Substitutions in a nanobody against a Nocardia DUF6891 protein

Target, a DUF6891 domain-containing protein from Nocardia: MDDVGVWDTRVADTDCDRLVRVFAALRGRQVAALHSAGQEMSQGLAEVDELLAGAPEFIGYCFYHRDDVERAIAGGGLYIAFGPRDPEVEETEGPAIGRIVVEELTKAGLTTSWDGTFEQRILIESFHWNQTF

Starting nanobody, numbered sequentially rather than by an antibody scheme: QVQLQESGGGLVQAGGSLRLSCAVSGIAVSTTRNYWYRQAPGKQRELVAIIRISGSTDYADSAKGRFTISRDNTKNTVYLQMDNLKPEDTAVYYCNARYRLLAYWGQGTQVTVSS

Predicted starting complex, target first:
Amino acid sequence: MDDVGVWDTRVADTDCDRLVRVFAALRGRQVAALHSAGQEMSQGLAEVDELLAGAPEFIGYCFYHRDDVERAIAGGGLYIAFGPRDPEVEETEGPAIGRIVVEELTKAGLTTSWDGTFEQRILIESFHWNQTF
Amino acid sequence: QVQLQESGGGLVQAGGSLRLSCAVSGIAVSTTRNYWYRQAPGKQRELVAIIRISGSTDYADSAKGRFTISRDNTKNTVYLQMDNLKPEDTAVYYCNARYRLLAYWGQGTQVTVSS
């Protein structure tokens, strides 16, 4: 059914548009934010470690990998991995990085679910993936 | 993809020595924190030794002065040198490698110390 008399002339940002801005903002807060890092967690972490080795200004990182994108396309939301620069302090310093990530996601209008611990990745709920290549 | 394979276990008399090896494939041990655990029958798994990315080490009280954890980045292998072995050291020994939030386990190797 076509309700041609009710066109919304305001063009809303997509969730991907919001995420691009969030990741840029996170970099401004010293969080190395990487889009589509690796196929899965171990590859994504390797890309993070390579980036951090050349960028001492970052105190932490976040990313999603390509399997996370597939999950989002299938309607499962988008998971964001995060952590502190130093892996030896993940349990104690990781939550602070996660809070920065959630803060920027929330400011961008994305709904998140996270238990506040390093043990759980941040879920962006109902994330609509519309990026084309 | 990442695999850990322990070896070097066996039967040894009290006072003897064994060197356990944990061959790692699929990830560089230089990027991991490495652990040895052991589990005796009917008991909970307990931590024995740690070697950090920095190379610093720590040991359970029961292992201090007798066991030495080390890592050879060229062979991508973690070792546990066990000296002055006692019957209470009898257990299955497991190596563990942690790459940030990811953890990988070996299958275990049996160490039996006879009196």

All structures and binding effects here are computed predictions, not experimental measurements.

Variant 1. Introducing S30R and I53L into the binder lowers its predicted affinity for the target. S30 in CDR1 has no stable contact, while I53 in CDR2 rests against target P87 and forms a backbone hydrogen bond with target E88. The variant cannot be placed reliably, and neither substitution can be singled out. The starting design remains the baseline.

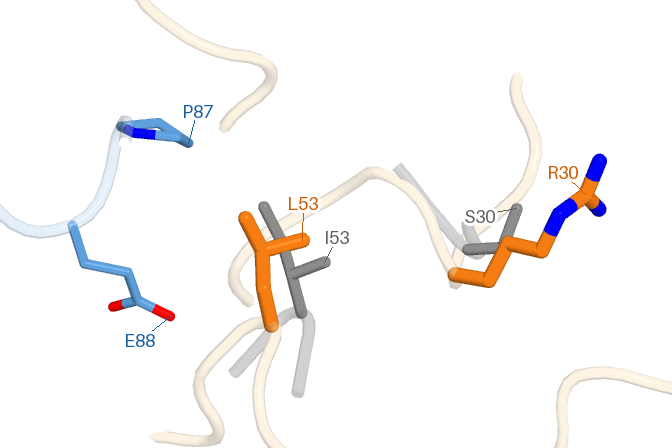
Binder S30R and I53L near target P87 and E88, with old side chains gray, new ones orange and target residues blue. Throughout, dashed lines are the polar contacts of just the one model drawn; the text follows the consensus of the predictions, so the two can differ.

Variant 2. If R100I is engineered into this binder, the target is expected to find it a looser partner. In CDR3, R100 lies against target L45, Y61 and P87, forms a salt bridge with D49, and hydrogen-bonds to the backbone of P84 and R85. Isoleucine offers neither the charge nor side-chain hydrogen bonds, which probably explains why no dependable pose emerges. The baseline stands.

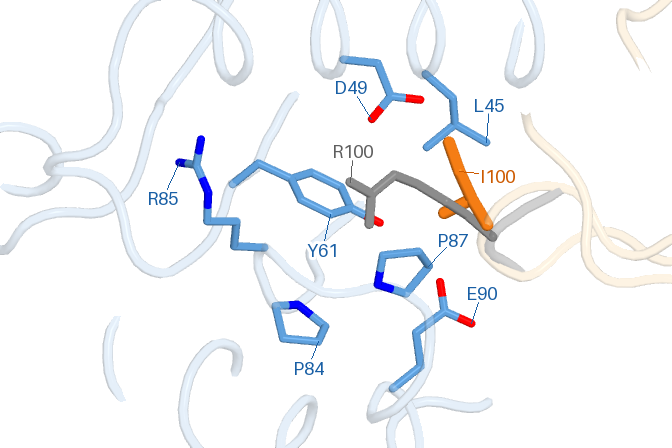
R100I in the baseline's pose, with target L45, D49, Y61, P84, R85 and P87.

Variant 3. Model output for R33P, R98I and L102E: severely impaired binding to the target. The baseline's R33 forms a salt bridge with target E90, and its R98 with E90 and E91, while its L102 sits against target M41, S42 and L45. Removing positive charges from an acidic patch and putting a carboxylate on a largely nonpolar one could each do harm. The pose is uncertain, and the variant is dropped.

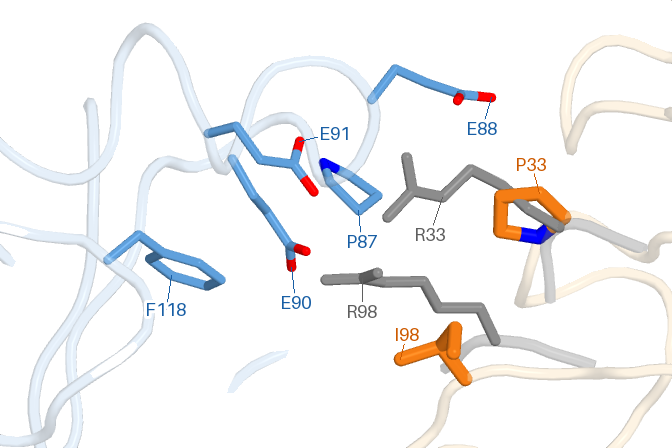
R33P and R98I in the baseline's pose, with target P87, E88, E90 and E91.

Variant 4. Introducing R33K and L101K raises the binder's predicted affinity. K33 keeps the salt bridge to target E90 and the hydrogen bond to the P87 backbone, but no longer leans on E88. In CDR3, L101 touches target M41 and F118 and bonds to E90 through its backbone; K101 instead lies along A81, F82 and F118 and hydrogen-bonds to the backbone of both phenylalanines. Binder R98 also gains a salt bridge with target E119. Lysine's longer reach may help, though its effect is not isolated. Both substitutions enter the baseline.

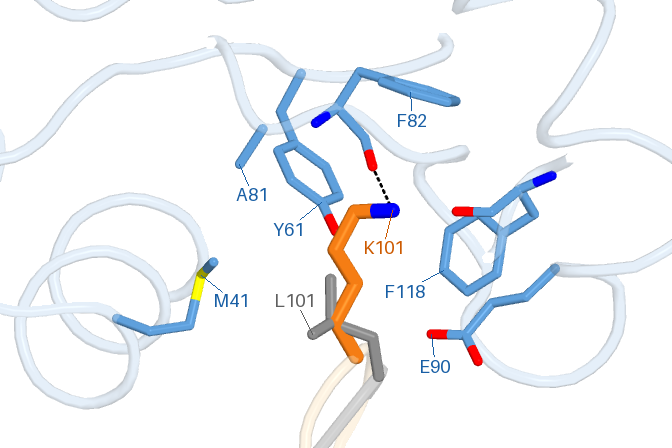
L101K with target M41, A81, F82, E90 and F118.

Variant 5. With R98Y and R100T engineered in, the target is predicted to find this binder a much looser partner. The pair removes binder R98's salt bridges to target E90 and E119 along with R100's to D49. Neither replacement is charged, and threonine is probably too short to span the site R100 occupies. No credible complex is modelled, and the baseline is kept.

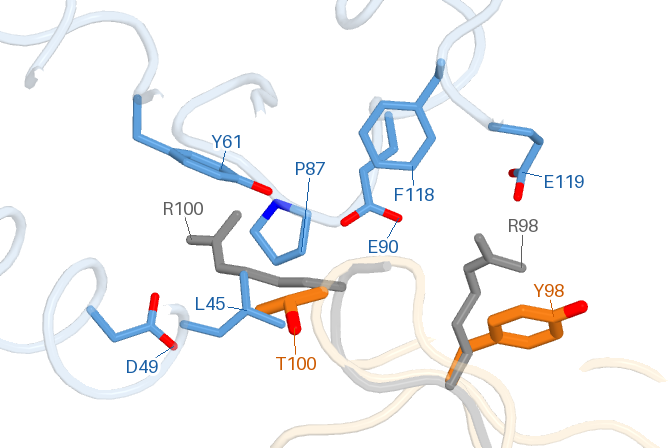
R98Y and R100T in the baseline's pose, with target L45, D49, Y61, E90 and E119.

Variant 6. Model output for R52G and S54Y: essentially unaltered binding. Binder position 52 only grazes target E88, whether arginine or glycine. S54 forms a backbone hydrogen bond with E88, whereas Y54 hydrogen-bonds to target D86 and rests on D86 and E88. Binder K33 meanwhile loses its salt bridge to target E90, so gains and losses may cancel. Neither CDR2 substitution is carried forward.

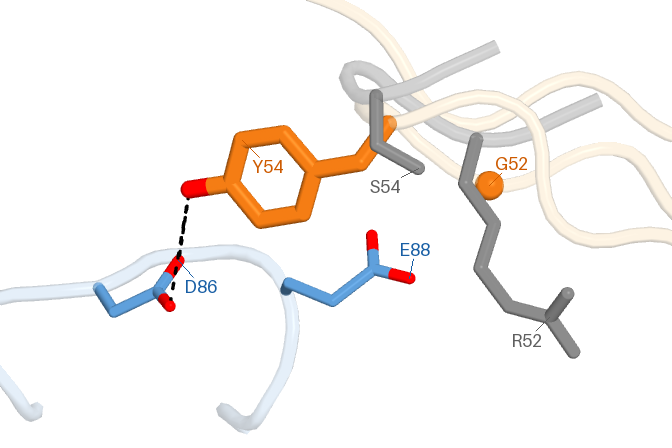
R52G and S54Y with target D86 and E88.

Variant 7. Introducing I53K sharply lowers the predicted affinity. Binder I53 now rests on both target P87 and E88, and the lysine variant has no reliable pose. A positive charge might seem suited to this acidic loop, but the result suggests that a compact, branched hydrophobic side chain matters more here. I53 stays.

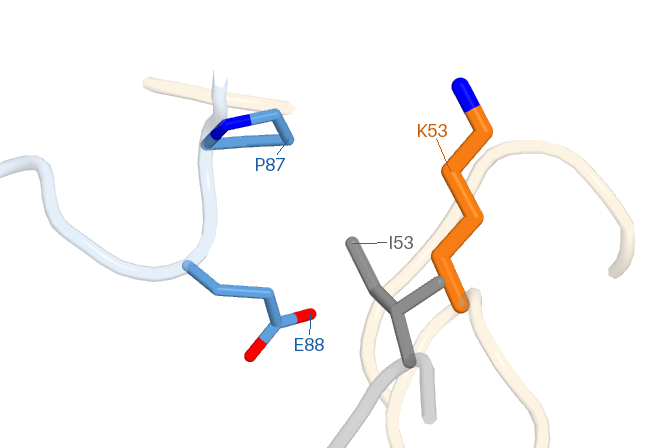
I53K with target P87 and E88.

Variant 8. If R52G, K101R and L102K are engineered in, the target is expected to find the binder a far looser partner. R52G is tolerated in variant 6, so suspicion falls on CDR3. R101 may not reproduce lysine's fit against target A81, F82 and F118, and K102 brings a charge to where leucine covers target M41, S42 and L45. The pose is unresolved, and the baseline is unchanged.

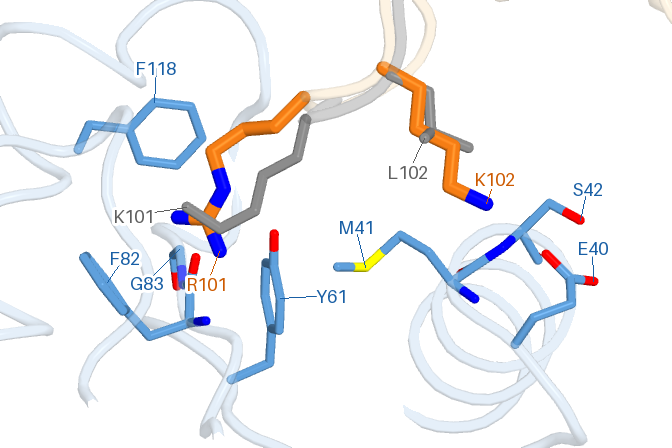
K101R and L102K in the baseline's pose, with target M41, S42, F82 and F118.

Variant 9. Model output for R100E: greatly impaired binding. Glutamate replaces the binder's salt-bridge partner for target D49 with a like charge, and cannot donate hydrogen bonds to the backbone of target P84 and R85. Repulsion plausibly adds to the lost bonds, though no trustworthy pose shows it. R100 is retained.

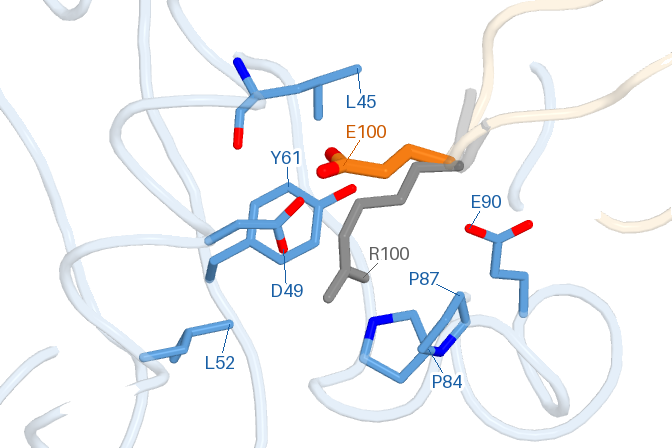
R100E in the baseline's pose, with target L45, D49, Y61, P84 and P87.

Variant 10. Introducing Y99Q and L102I greatly lowers the predicted affinity. In CDR3, Y99 lies on target L45 and hydrogen-bonds to D49, while L102 covers target M41, S42 and L45. Glutamine lacks the ring, and isoleucine branches closer to the backbone, so either could spoil the fit against this helical surface. The binder's position becomes uncertain, and both substitutions are discarded.

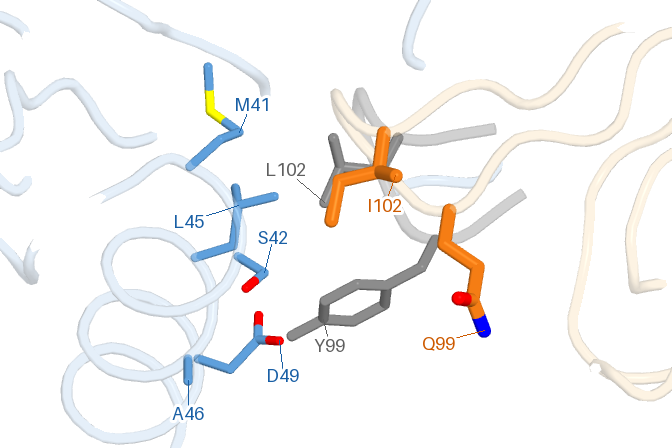
Y99Q and L102I with target M41, S42, L45 and D49.

Variant 11. If R100I is engineered into the present baseline, the target is predicted to find it a much looser partner. As in variant 2, isoleucine cannot supply arginine's bonds to target D49, P84 and R85, and no convincing pose forms. The binder's K33 and K101 evidently do not compensate. The baseline holds.

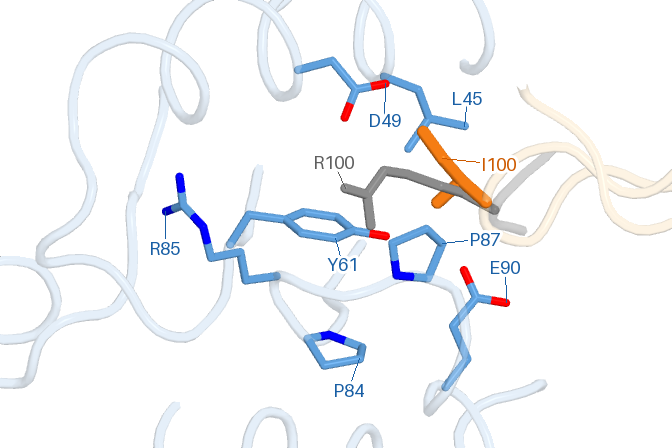
R100I in the baseline's pose, with target L45, D49, Y61, P84, R85 and P87.

Variant 12. Model output for K101F: improved binding. Phenylalanine gives up lysine's hydrogen bonds to the target backbone but keeps contact with A81, F82 and F118 and extends it to M41, E119, Q120 and R121. Binder R98 loses its salt bridge to target E119, while binder S54 gains a hydrogen bond to target E88. Broad packing by the ring seems to outweigh the polar bonds lost. F101 joins the baseline.

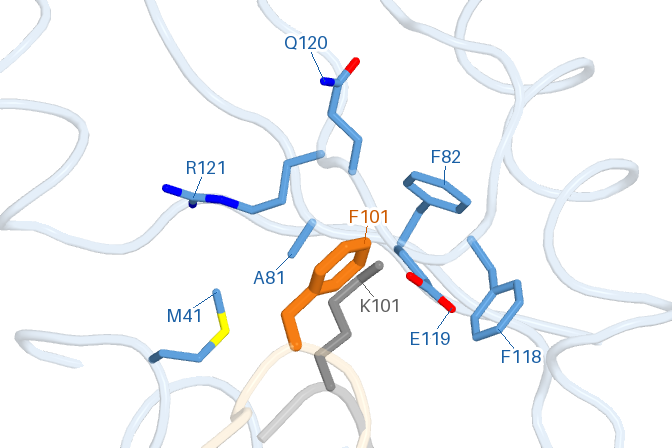
K101F with target M41, A81, F82, F118, E119, Q120 and R121.

Variant 13. Introducing Y99G lowers the predicted affinity by a wide margin. Binder Y99 here hydrogen-bonds to target D49 and rests against D49 and P87. Glycine removes the side chain and may also make CDR3 more flexible, and the complex can no longer be modelled with confidence. Y99 stays.

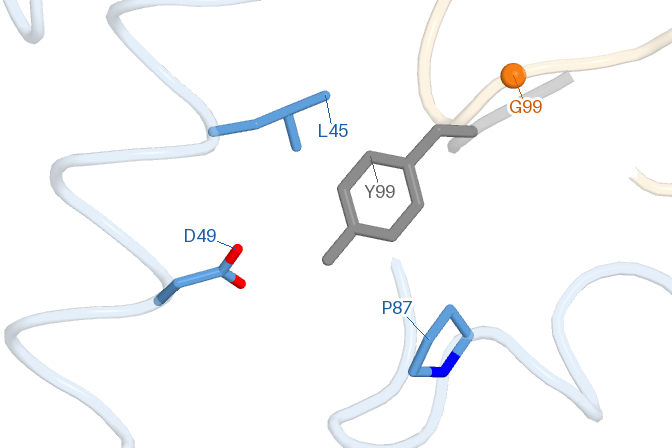
Y99G with target L45, D49 and P87.

Variant 14. With I53L engineered in, the target is expected to find this binder a looser partner. L53 touches target E88 but loses the backbone hydrogen bond that I53 makes to it. Binder R52 and S54 also lose interactions with E88, and binder K33 its hydrogen bond to target P87, although binder R98 regains target E119. Moving the side-chain branch appears to unsettle CDR2, which may also bear on variant 1. The baseline keeps I53.

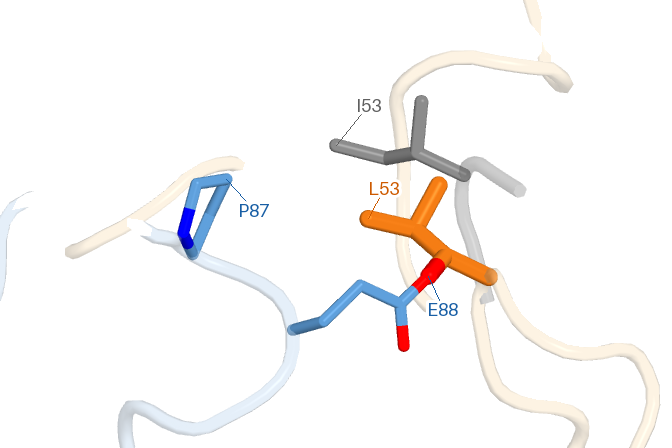
I53L with target P87 and E88.

Variant 15. Model output for I50T and F101Y: improved binding. In CDR2, I50 only brushes target E91, and T50 has no lasting contact. Y101 keeps the ring against target M41, A81, F82, F118 and R121, and exchanges contact with E119 and Q120 for a hydrogen bond to the F82 backbone. Binder I53 settles back onto target P87 and E88. The new bond may contribute, but an indirect effect of T50 cannot be excluded. Both are carried forward.

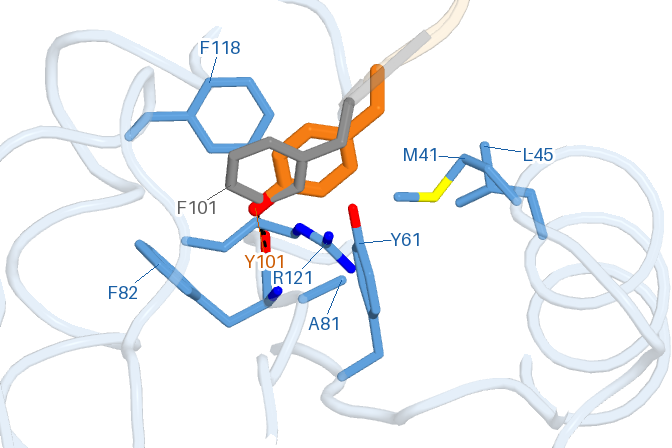
F101Y with target M41, A81, F82, F118 and R121.

Variant 16. Introducing S30R, K33R and Y101F raises the predicted affinity. Where S30 has no stable contact, R30 lies against target E88 and forms a salt bridge with it. R33 rests on target F118, giving up K33's bonds to P87, E90 and E91. F101 loses the hydrogen bond to target F82 and contact with F118, but recovers E119 and Q120. Binder T31 now meets target P87, and binder I53's backbone hydrogen bond moves from target E88 to E91. With the interface rearranged, no single substitution earns the credit. This variant becomes the baseline.

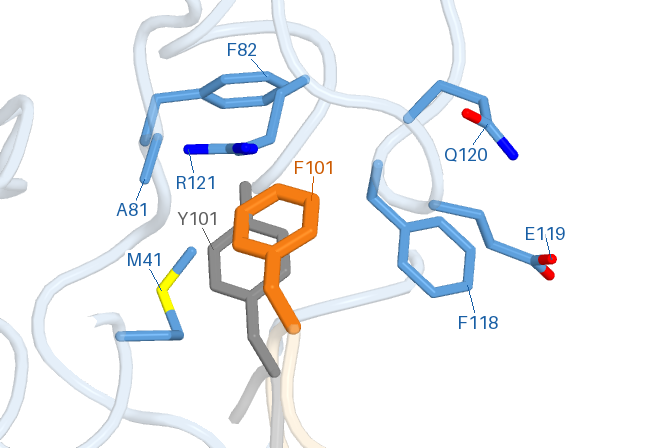
Y101F with target M41, A81, F82, F118, E119, Q120 and R121.

Variant 16 is the best design overall, with a confidently modelled interface and far better predicted binding than the start. Its net substitutions are S30R, I50T and L101F.

Final sequence: QVQLQESGGGLVQAGGSLRLSCAVSGIAVRTTRNYWYRQAPGKQRELVATIRISGSTDYADSAKGRFTISRDNTKNTVYLQMDNLKPEDTAVYYCNARYRFLAYWGQGTQVTVSS

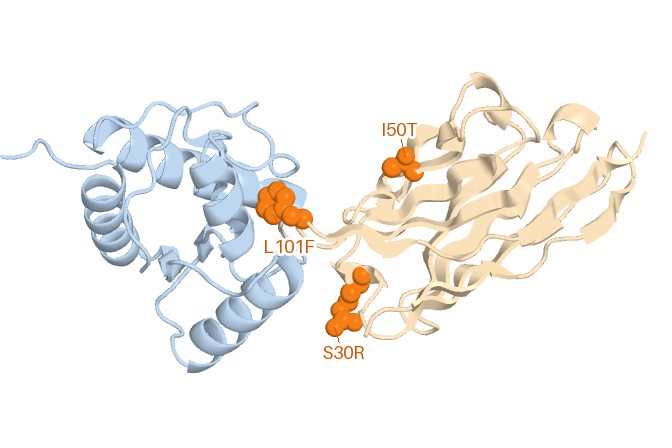
The final complex, target pale blue and binder pale orange, with side chains that differ from the start as orange spheres.

The predictions favor a binder anchored through CDR3 positions 99 to 102. Position 100 calls for arginine, which lies against target L45, Y61 and P87, bonds to the P84 and R85 backbone, and pairs with an acid (D49 earlier, E90 in the final design). Position 101 favors an aromatic ring, phenylalanine or tyrosine, against target M41, A81, F82 and R121. Tyrosine is best kept at 99, and leucine at 102 over target M41, S42 and L45, although 102 is never changed alone.

Around target P87 to E91, the predictions favor isoleucine at binder position 53 and accommodate arginine at 30 and arginine or lysine at 33, while positions 52 and 54 appear more tolerant. They argue against neutral or acidic replacements for R100, glycine at 99, leucine or lysine at 53 and, less certainly, a charge at 102 or the loss of R98. Positive charge appears useful where it can reach a carboxylate or backbone carbonyl, but it does not replace close hydrophobic packing.